Scientist: The binder covers a patch of loops and the edge of a helix on the target, a 2Fe-2S iron-sulfur cluster binding domain-containing protein from Burkholderiales.

The target sequence is MPTFRIRVDGQVTEGEADSETSLFAALSRAGIAWPVSCRNGTCRTCIARLLQGRVRYDIAWPGLSAEEKEEGYCLPCIARPLADVVITRG

The starting design, a 94-residue minibinder, is GLYDLYVFDPYNKKWVVSKPNMTEKKLYRFLKDLFTDAVEQKFKKDPKKAKKIKKKLEKLFKKAKKNPKAYSEVFKFIKEQFKDEPDHDAKIVN

This is the structural model for those sequences.
Amino acid sequence: MPTFRIRVDGQVTEGEADSETSLFAALSRAGIAWPVSCRNGTCRTCIARLLQGRVRYDIAWPGLSAEEKEEGYCLPCIARPLADVVITRG
Amino acid sequence: GLYDLYVFDPYNKKWVVSKPNMTEKKLYRFLKDLFTDAVEQKFKKDPKKAKKIKKKLEKLFKKAKKNPKAYSEVFKFIKEQFKDEPDHDAKIVN
Repeated sequence: MPTFRIRVDGQVTEGEADSETSLFAALSRAGIAWPVSCRNGTCRTCIARLLQGRVRYDIAWPGLSAEEKEEGYCLPCIARPLADVVITRG
Repeated sequence: GLYDLYVFDPYNKKWVVSKPNMTEKKLYRFLKDLFTDAVEQKFKKDPKKAKKIKKKLEKLFKKAKKNPKAYSEVFKFIKEQFKDEPDHDAKIVN
């Protein structure tokens, strides 16, 4: 399976993830802190904005509206990459 | 007034502000968009069921626009449609 680079804007260190790894898990493995609370995609504490890349969710009911998804918001605790990703705090 | 949307975080066992400072109009728009999209995603292969759920949601939203306490009925109904997903306990606070 291909792997993708997972970056936080303004930071040098990168995470790495295949399409089955959450952005948060990739960042955590790389020692990059990111805010989380529920870790199941409901509370929105982790909310981020995608500057680059695309993500998918395995659940139908993430705590994001359709408008927010179109504006580039994501939930790193459950979002899985479809390409290299750059995020910033949302 | 302004409303905050709280979601229960079962990992830390606490209520978290999920989206703050919404007028009733913004609260309605946000929740309707959120739940309609979720229903469409979950039941994309069963459009008759999706339509039935959305029709019931619209009736409940109309009641809640008149009386915000009725948002608890909206949350209860939508949660029942997603039993196999993460527990999504929510409430609004004025």

Colleague: That patch spans target Ser37 to Thr45 and Ile59 to Lys69. Every structure and verdict on binding here comes from prediction, not measurement. Each mutant builds on the best design so far and is compared with it.

Scientist: What does D9H/D33V do to the binder?

Colleague: It underperforms badly in silico. Binder Asp9 normally hydrogen-bonds to target Ser37 and Cys38, and binder Asp33 to the backbone of target Ala66 and Glu67. The mutant cannot be placed reliably, so its contacts are unknown.

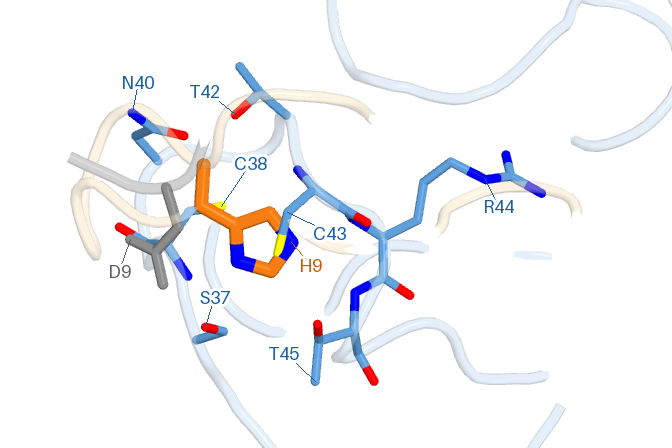
D9H is overlaid on the earlier pose, with the old side chain gray, the new one orange, and target residues including Ser37 and Cys38 blue. Only one of the repeated predictions is pictured each time, with dashes for its possible hydrogen bonds; only those that persist from model to model count as bonds in the text.

Scientist: And N12L/D33W?

Colleague: The modelled interface deteriorates sharply, again without a trustworthy pose. Leucine lacks the polar group that binder Asn12 offers target Ser37, and tryptophan may crowd the target helix, but either could be responsible.

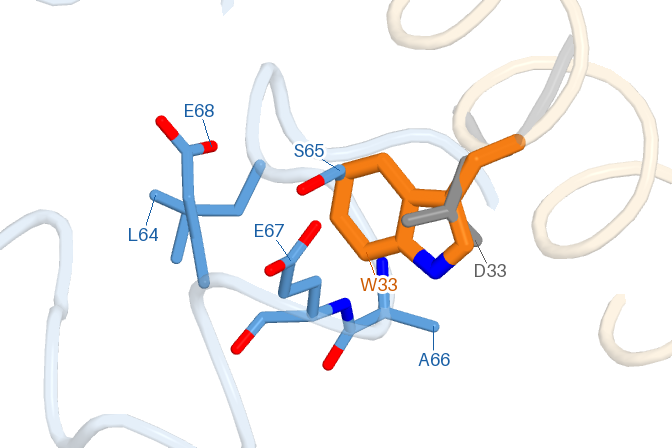
D33W is overlaid on the earlier pose beside target Ser65, Ala66 and Glu67.

Scientist: What about H88P alone?

Colleague: It underperforms in silico. In this binder loop, histidine touches target Thr42 and Trp61, whereas proline keeps only Thr42. Binder Glu85 and Pro86 also lose target Ile59, suggesting that the loop shifts.

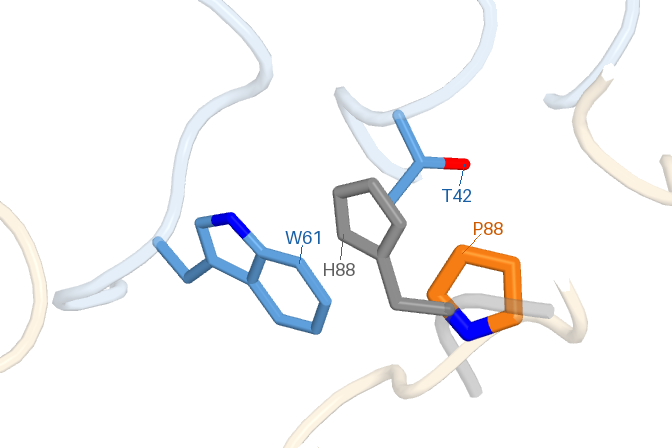
H88P is shown with target Thr42 and Trp61.

Scientist: How does S18V/L34I fare?

Colleague: It is predicted to destabilize the complex greatly. On the binder's second strand, Ser18's hydrogen bonds to target Cys43 and Arg44 give way to simple contact with Arg44. Binder Ile34 keeps leucine's partners, while Phe30 loses its own. The missing hydroxyl may matter, though it isn't tested alone.

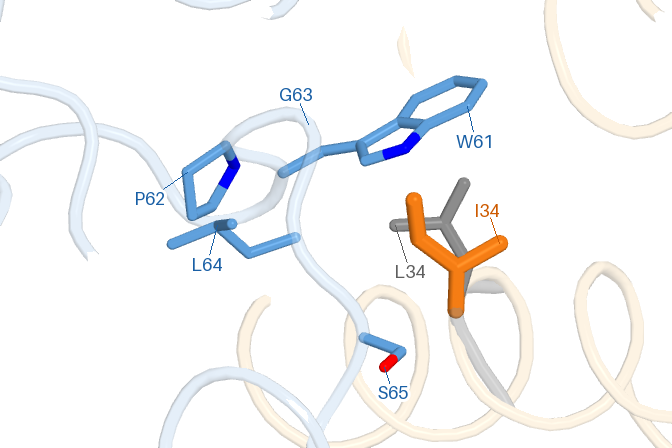
L34I is shown along target Trp61 to Ser65.

Scientist: And D37E, in the binder's first helix?

Colleague: The modelled interface deteriorates. The salt bridge to target Lys69 survives, but binder Asp33 loses target Ala66, and binder Phe30 loses target Ser65. The longer side chain may nudge the helix away.

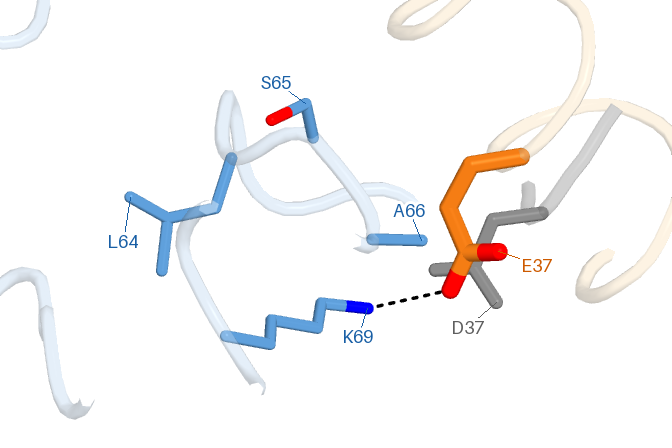
D37E appears with target Ala66 and Lys69.

Scientist: What happens with Q41T/D87N?

Colleague: It outperforms the starting design in silico and becomes the best design so far. Binder Thr41 meets target Ala60 just as glutamine does. Binder loop residue 87 grazes target Asn40 and Thr42 before, and only Thr42 after. These contacts don't explain the gain.

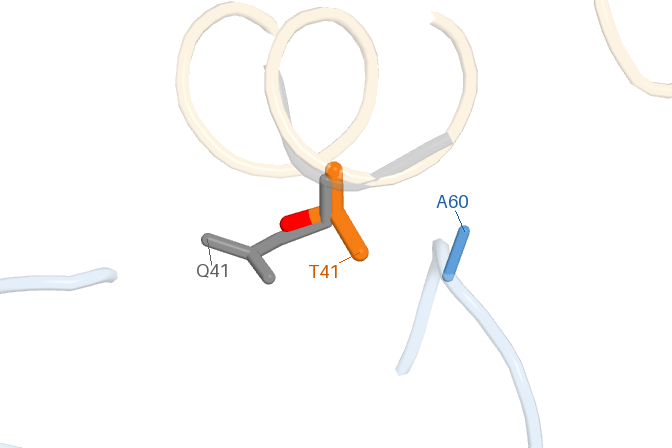
Q41T is shown beside target Ala60.

Scientist: With those carried forward, what of L34A/E85D?

Colleague: The modelled interface deteriorates severely. Binder Leu34 lies along target Gly63, Leu64 and Ser65, but alanine reaches only Ser65. Binder Asp85 loses glutamate's hydrogen bond to the target Ala60 backbone. Both replacements may be too short.

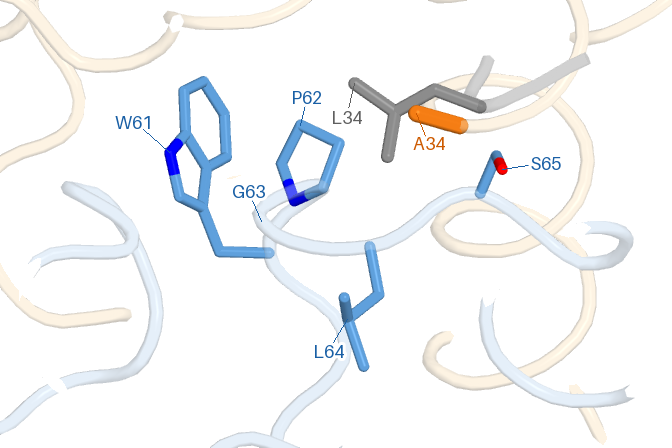
L34A appears with target Gly63, Leu64 and Ser65.

Scientist: And D9V/K79Q?

Colleague: This mutant underperforms in silico. On the binder's first strand, Val9 touches target Cys38 and Cys43 but cannot make aspartate's hydrogen bonds, and nearby binder Tyr11 loses its contacts. Binder residue 79 only brushes target Trp61 either way, so position 9 seems the likelier cause.

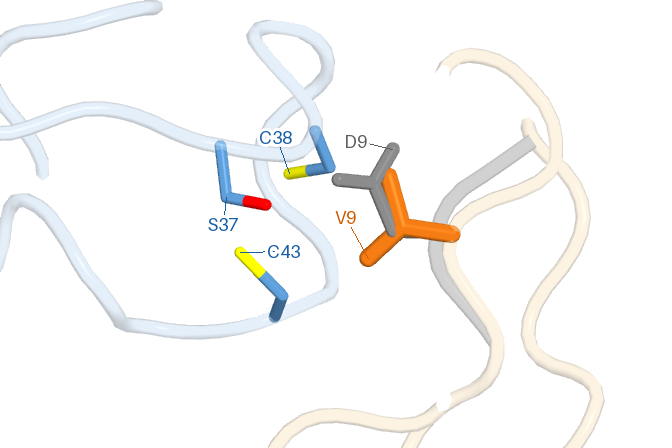
D9V is shown with target Ser37, Cys38 and Cys43.

Scientist: How about K42N/E85Q?

Colleague: The pair is predicted to destabilize the complex strongly. Binder residue 42 stays against target Ala60, but binder Gln85 loses the backbone hydrogen bond there. A carboxylate may be the better acceptor at this spot.

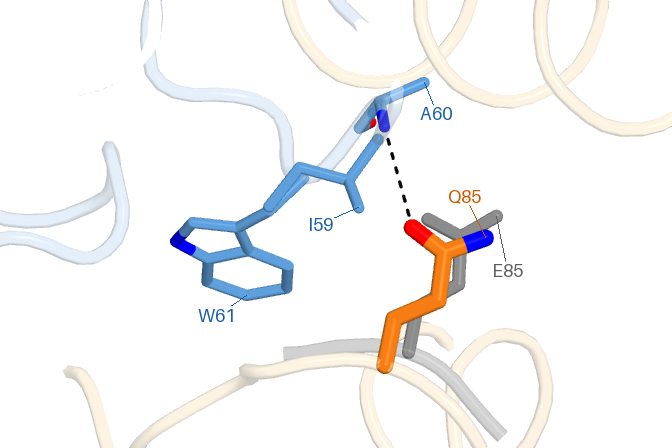
E85Q appears beside target Ile59, Ala60 and Trp61.

Scientist: What does V16I do?

Colleague: The modelled interface is essentially unchanged, and valine stays. Either side chain rests against target Cys43 from the binder's second strand, and the extra carbon finds no new partner.

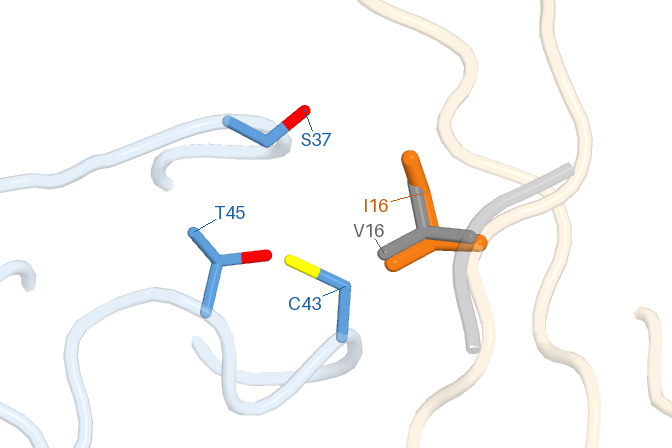
V16I is shown with target Ser37, Cys43 and Thr45.

Scientist: And F35D/E85K?

Colleague: It underperforms by a wide margin in silico, and its placement is uncertain. A charge replaces binder Phe35 against target Trp61, and binder Lys85 lacks glutamate's acceptor for the target backbone. Either could be costly.

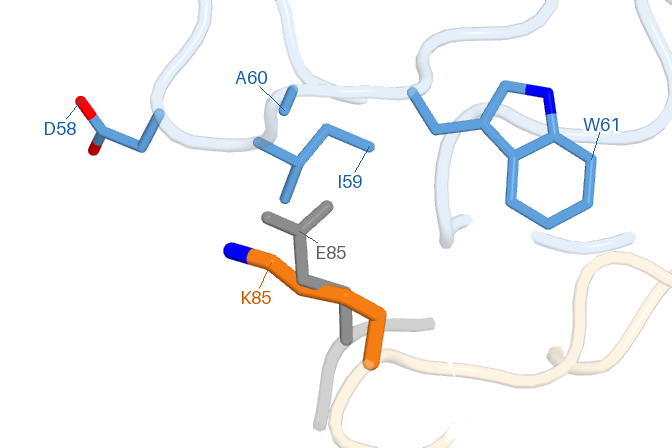
E85K is overlaid on the earlier pose near target Ile59, Ala60 and Trp61.

Scientist: What about T41E/H88P?

Colleague: The modelled interface deteriorates. Binder Glu41 keeps target Ala60, and binder Pro88 this time keeps both target Thr42 and Trp61. Binder Pro86 loses target Ile59 in both proline mutants, which again suggests an altered loop.

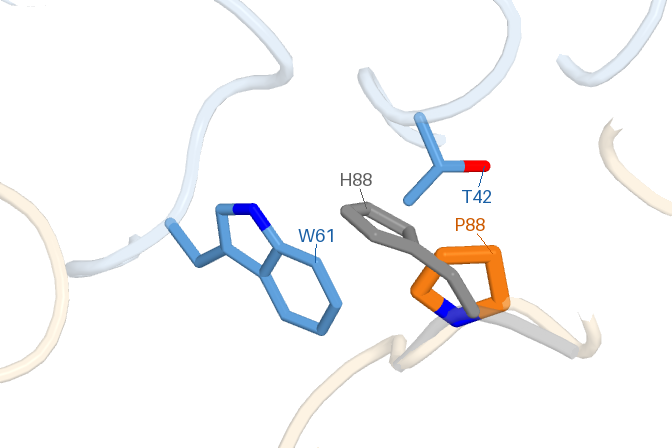
H88P appears beside target Thr42 and Trp61.

Scientist: And L34M?

Colleague: It is predicted to stabilize the complex greatly, and is carried forward. From the binder's first helix, methionine keeps target Gly63, Leu64 and Ser65 and also reaches Trp61, whose backbone gains a hydrogen bond with binder His88. A flexible, unbranched chain probably follows this target loop more closely.

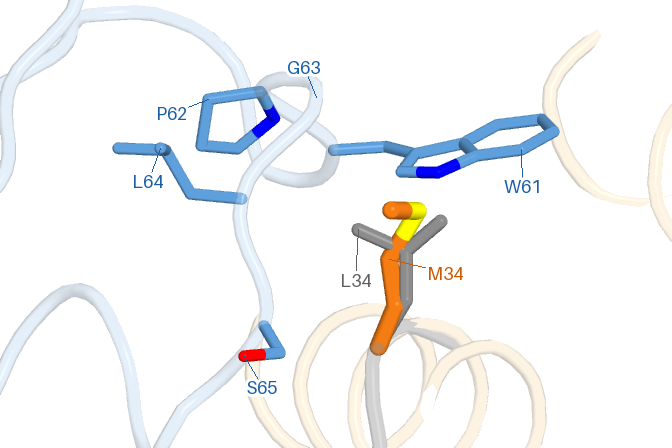
L34M is shown along target Trp61 to Ser65.

Scientist: How does F30Y fare?

Colleague: It underperforms in silico. Binder Phe30 leans on target Arg44 and Ser65, and tyrosine adds hydrogen bonds to target Arg44 and Glu68. However, binder Ser18 and His88 lose their bonds to the target backbone, and binder Val7 loses target Thr42. Accommodating the hydroxyl apparently costs more than it returns.

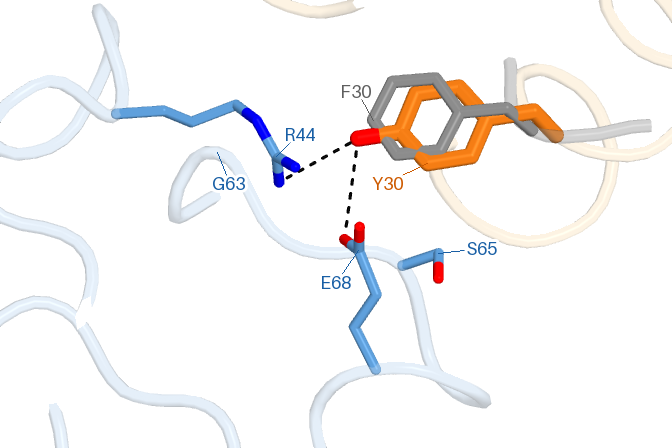
F30Y appears with target Arg44, Ser65 and Glu68.

Scientist: What of D9T/E85R?

Colleague: The modelled interface deteriorates sharply. Binder Thr9 touches target Cys38 and Cys43 without aspartate's hydrogen bonds. Binder Arg85 still bonds to the target Trp61 backbone but leaves Ile59 and Ala60, and binder His88 loses its backbone bond. Both sites plausibly contribute.

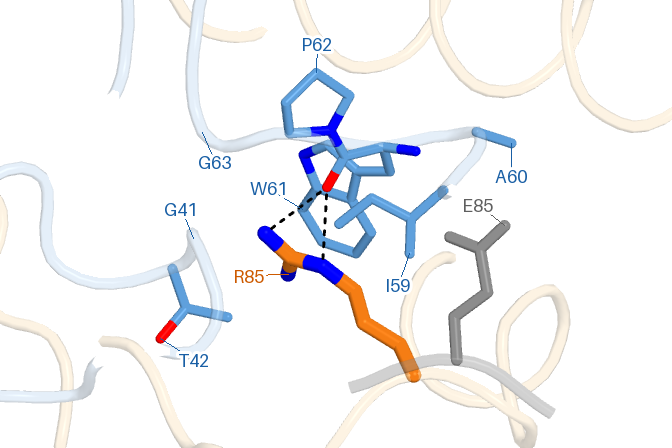
E85R is shown with target Thr42, Ile59, Ala60 and Trp61.

Scientist: And S18R/K79L?

Colleague: It underperforms heavily in silico. Binder Leu79 now sits against target Trp61, and binder Arg18 forms a salt bridge with target Glu68. Yet serine's hydrogen bonds vanish, the new charge lies near target Arg44, and binder Val7 and Asp9 lose contacts. Bulk and repulsion may displace the strands.

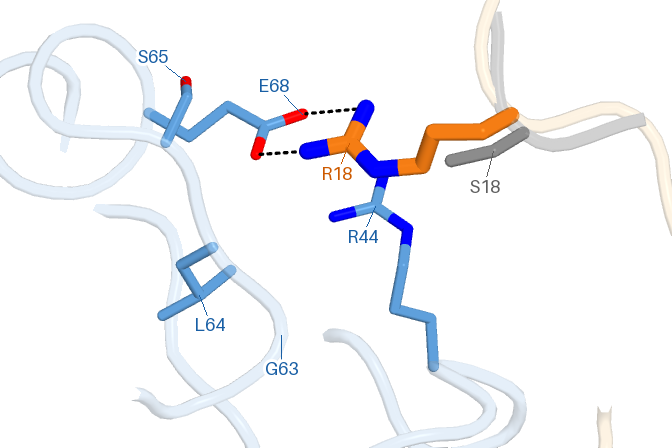
S18R is shown near target Arg44 and Glu68, with the old binder overlaid on the new pose.

Scientist: What happens with F35I/I78M?

Colleague: The modelled interface improves, and both substitutions are kept. These positions, in the binder's first and third helices, touch target Trp61 before and after. Binder His88 gains another hydrogen bond to that tryptophan, and binder Phe82 reaches target Ala60. Together they may reshape the pocket around the ring.

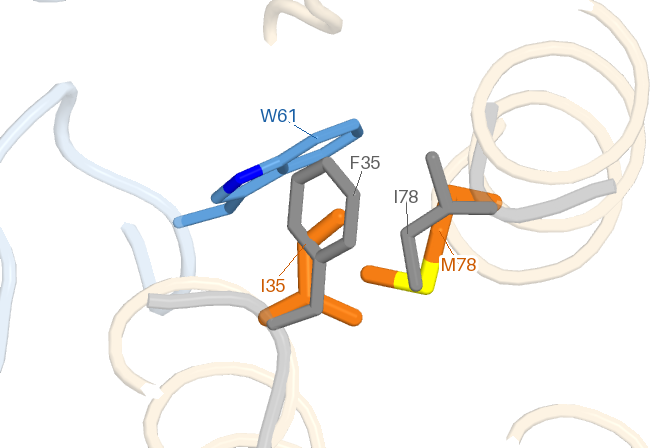
F35I/I78M is shown around target Trp61.

Scientist: And D33H/A38F?

Colleague: It is predicted to destabilize the complex severely, leaving no dependable pose. It removes binder Asp33, which bonds to the target helix backbone, and puts a large ring where binder Ala38 meets target Trp61. Lost bonds, crowding or both could explain it.

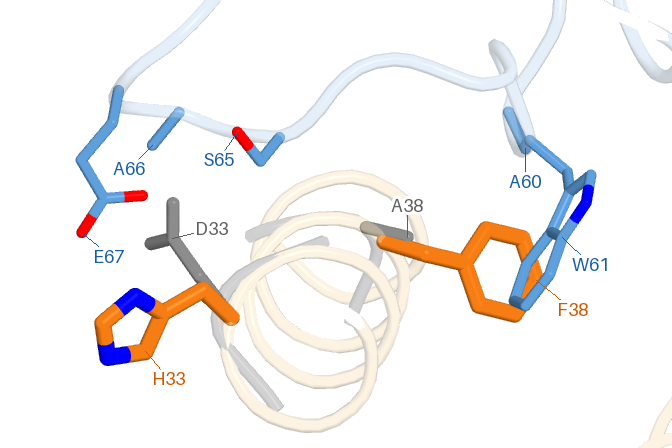
D33H/A38F appears with target Trp61, Ala66 and Glu67.

Scientist: Which design is best overall?

Colleague: The one carrying L34M/F35I/Q41T/I78M/D87N, which far outperforms the start in silico and has a confidently predicted interface.

Its sequence is GLYDLYVFDPYNKKWVVSKPNMTEKKLYRFLKDMITDAVETKFKKDPKKAKKIKKKLEKLFKKAKKNPKAYSEVFKFMKEQFKDEPNHDAKIVN

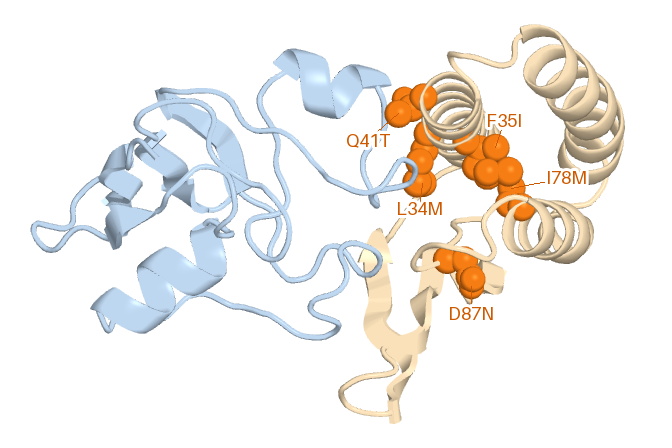
The final complex is shown with the target pale blue, the binder pale orange, and side chains that differ from the start as orange spheres.

Scientist: So what does this target want from a binder?

Colleague: The predictions favor a mostly nonpolar pocket around target Trp61, formed by binder Met34, Ile35, Ala38, Met78 and Phe82, with the clearest evidence for methionine at 34. Around it, they favor side chains that hydrogen-bond to the target backbone: binder Asp9 and Ser18 at the cysteine-bearing loop, Glu85 and His88 at the tryptophan loop, and Asp33 at the helix. Binder position 37 does better with the shorter acid facing target Lys69, and position 30 with phenylalanine than tyrosine.

They disfavor proline at binder position 88 and, on evidence from paired substitutions only, replacing Asp9, Ser18, Asp33 or Glu85, or putting charge or a large new ring into the pocket. Above all, they weigh against new contacts that come at the expense of existing hydrogen bonds to the target backbone.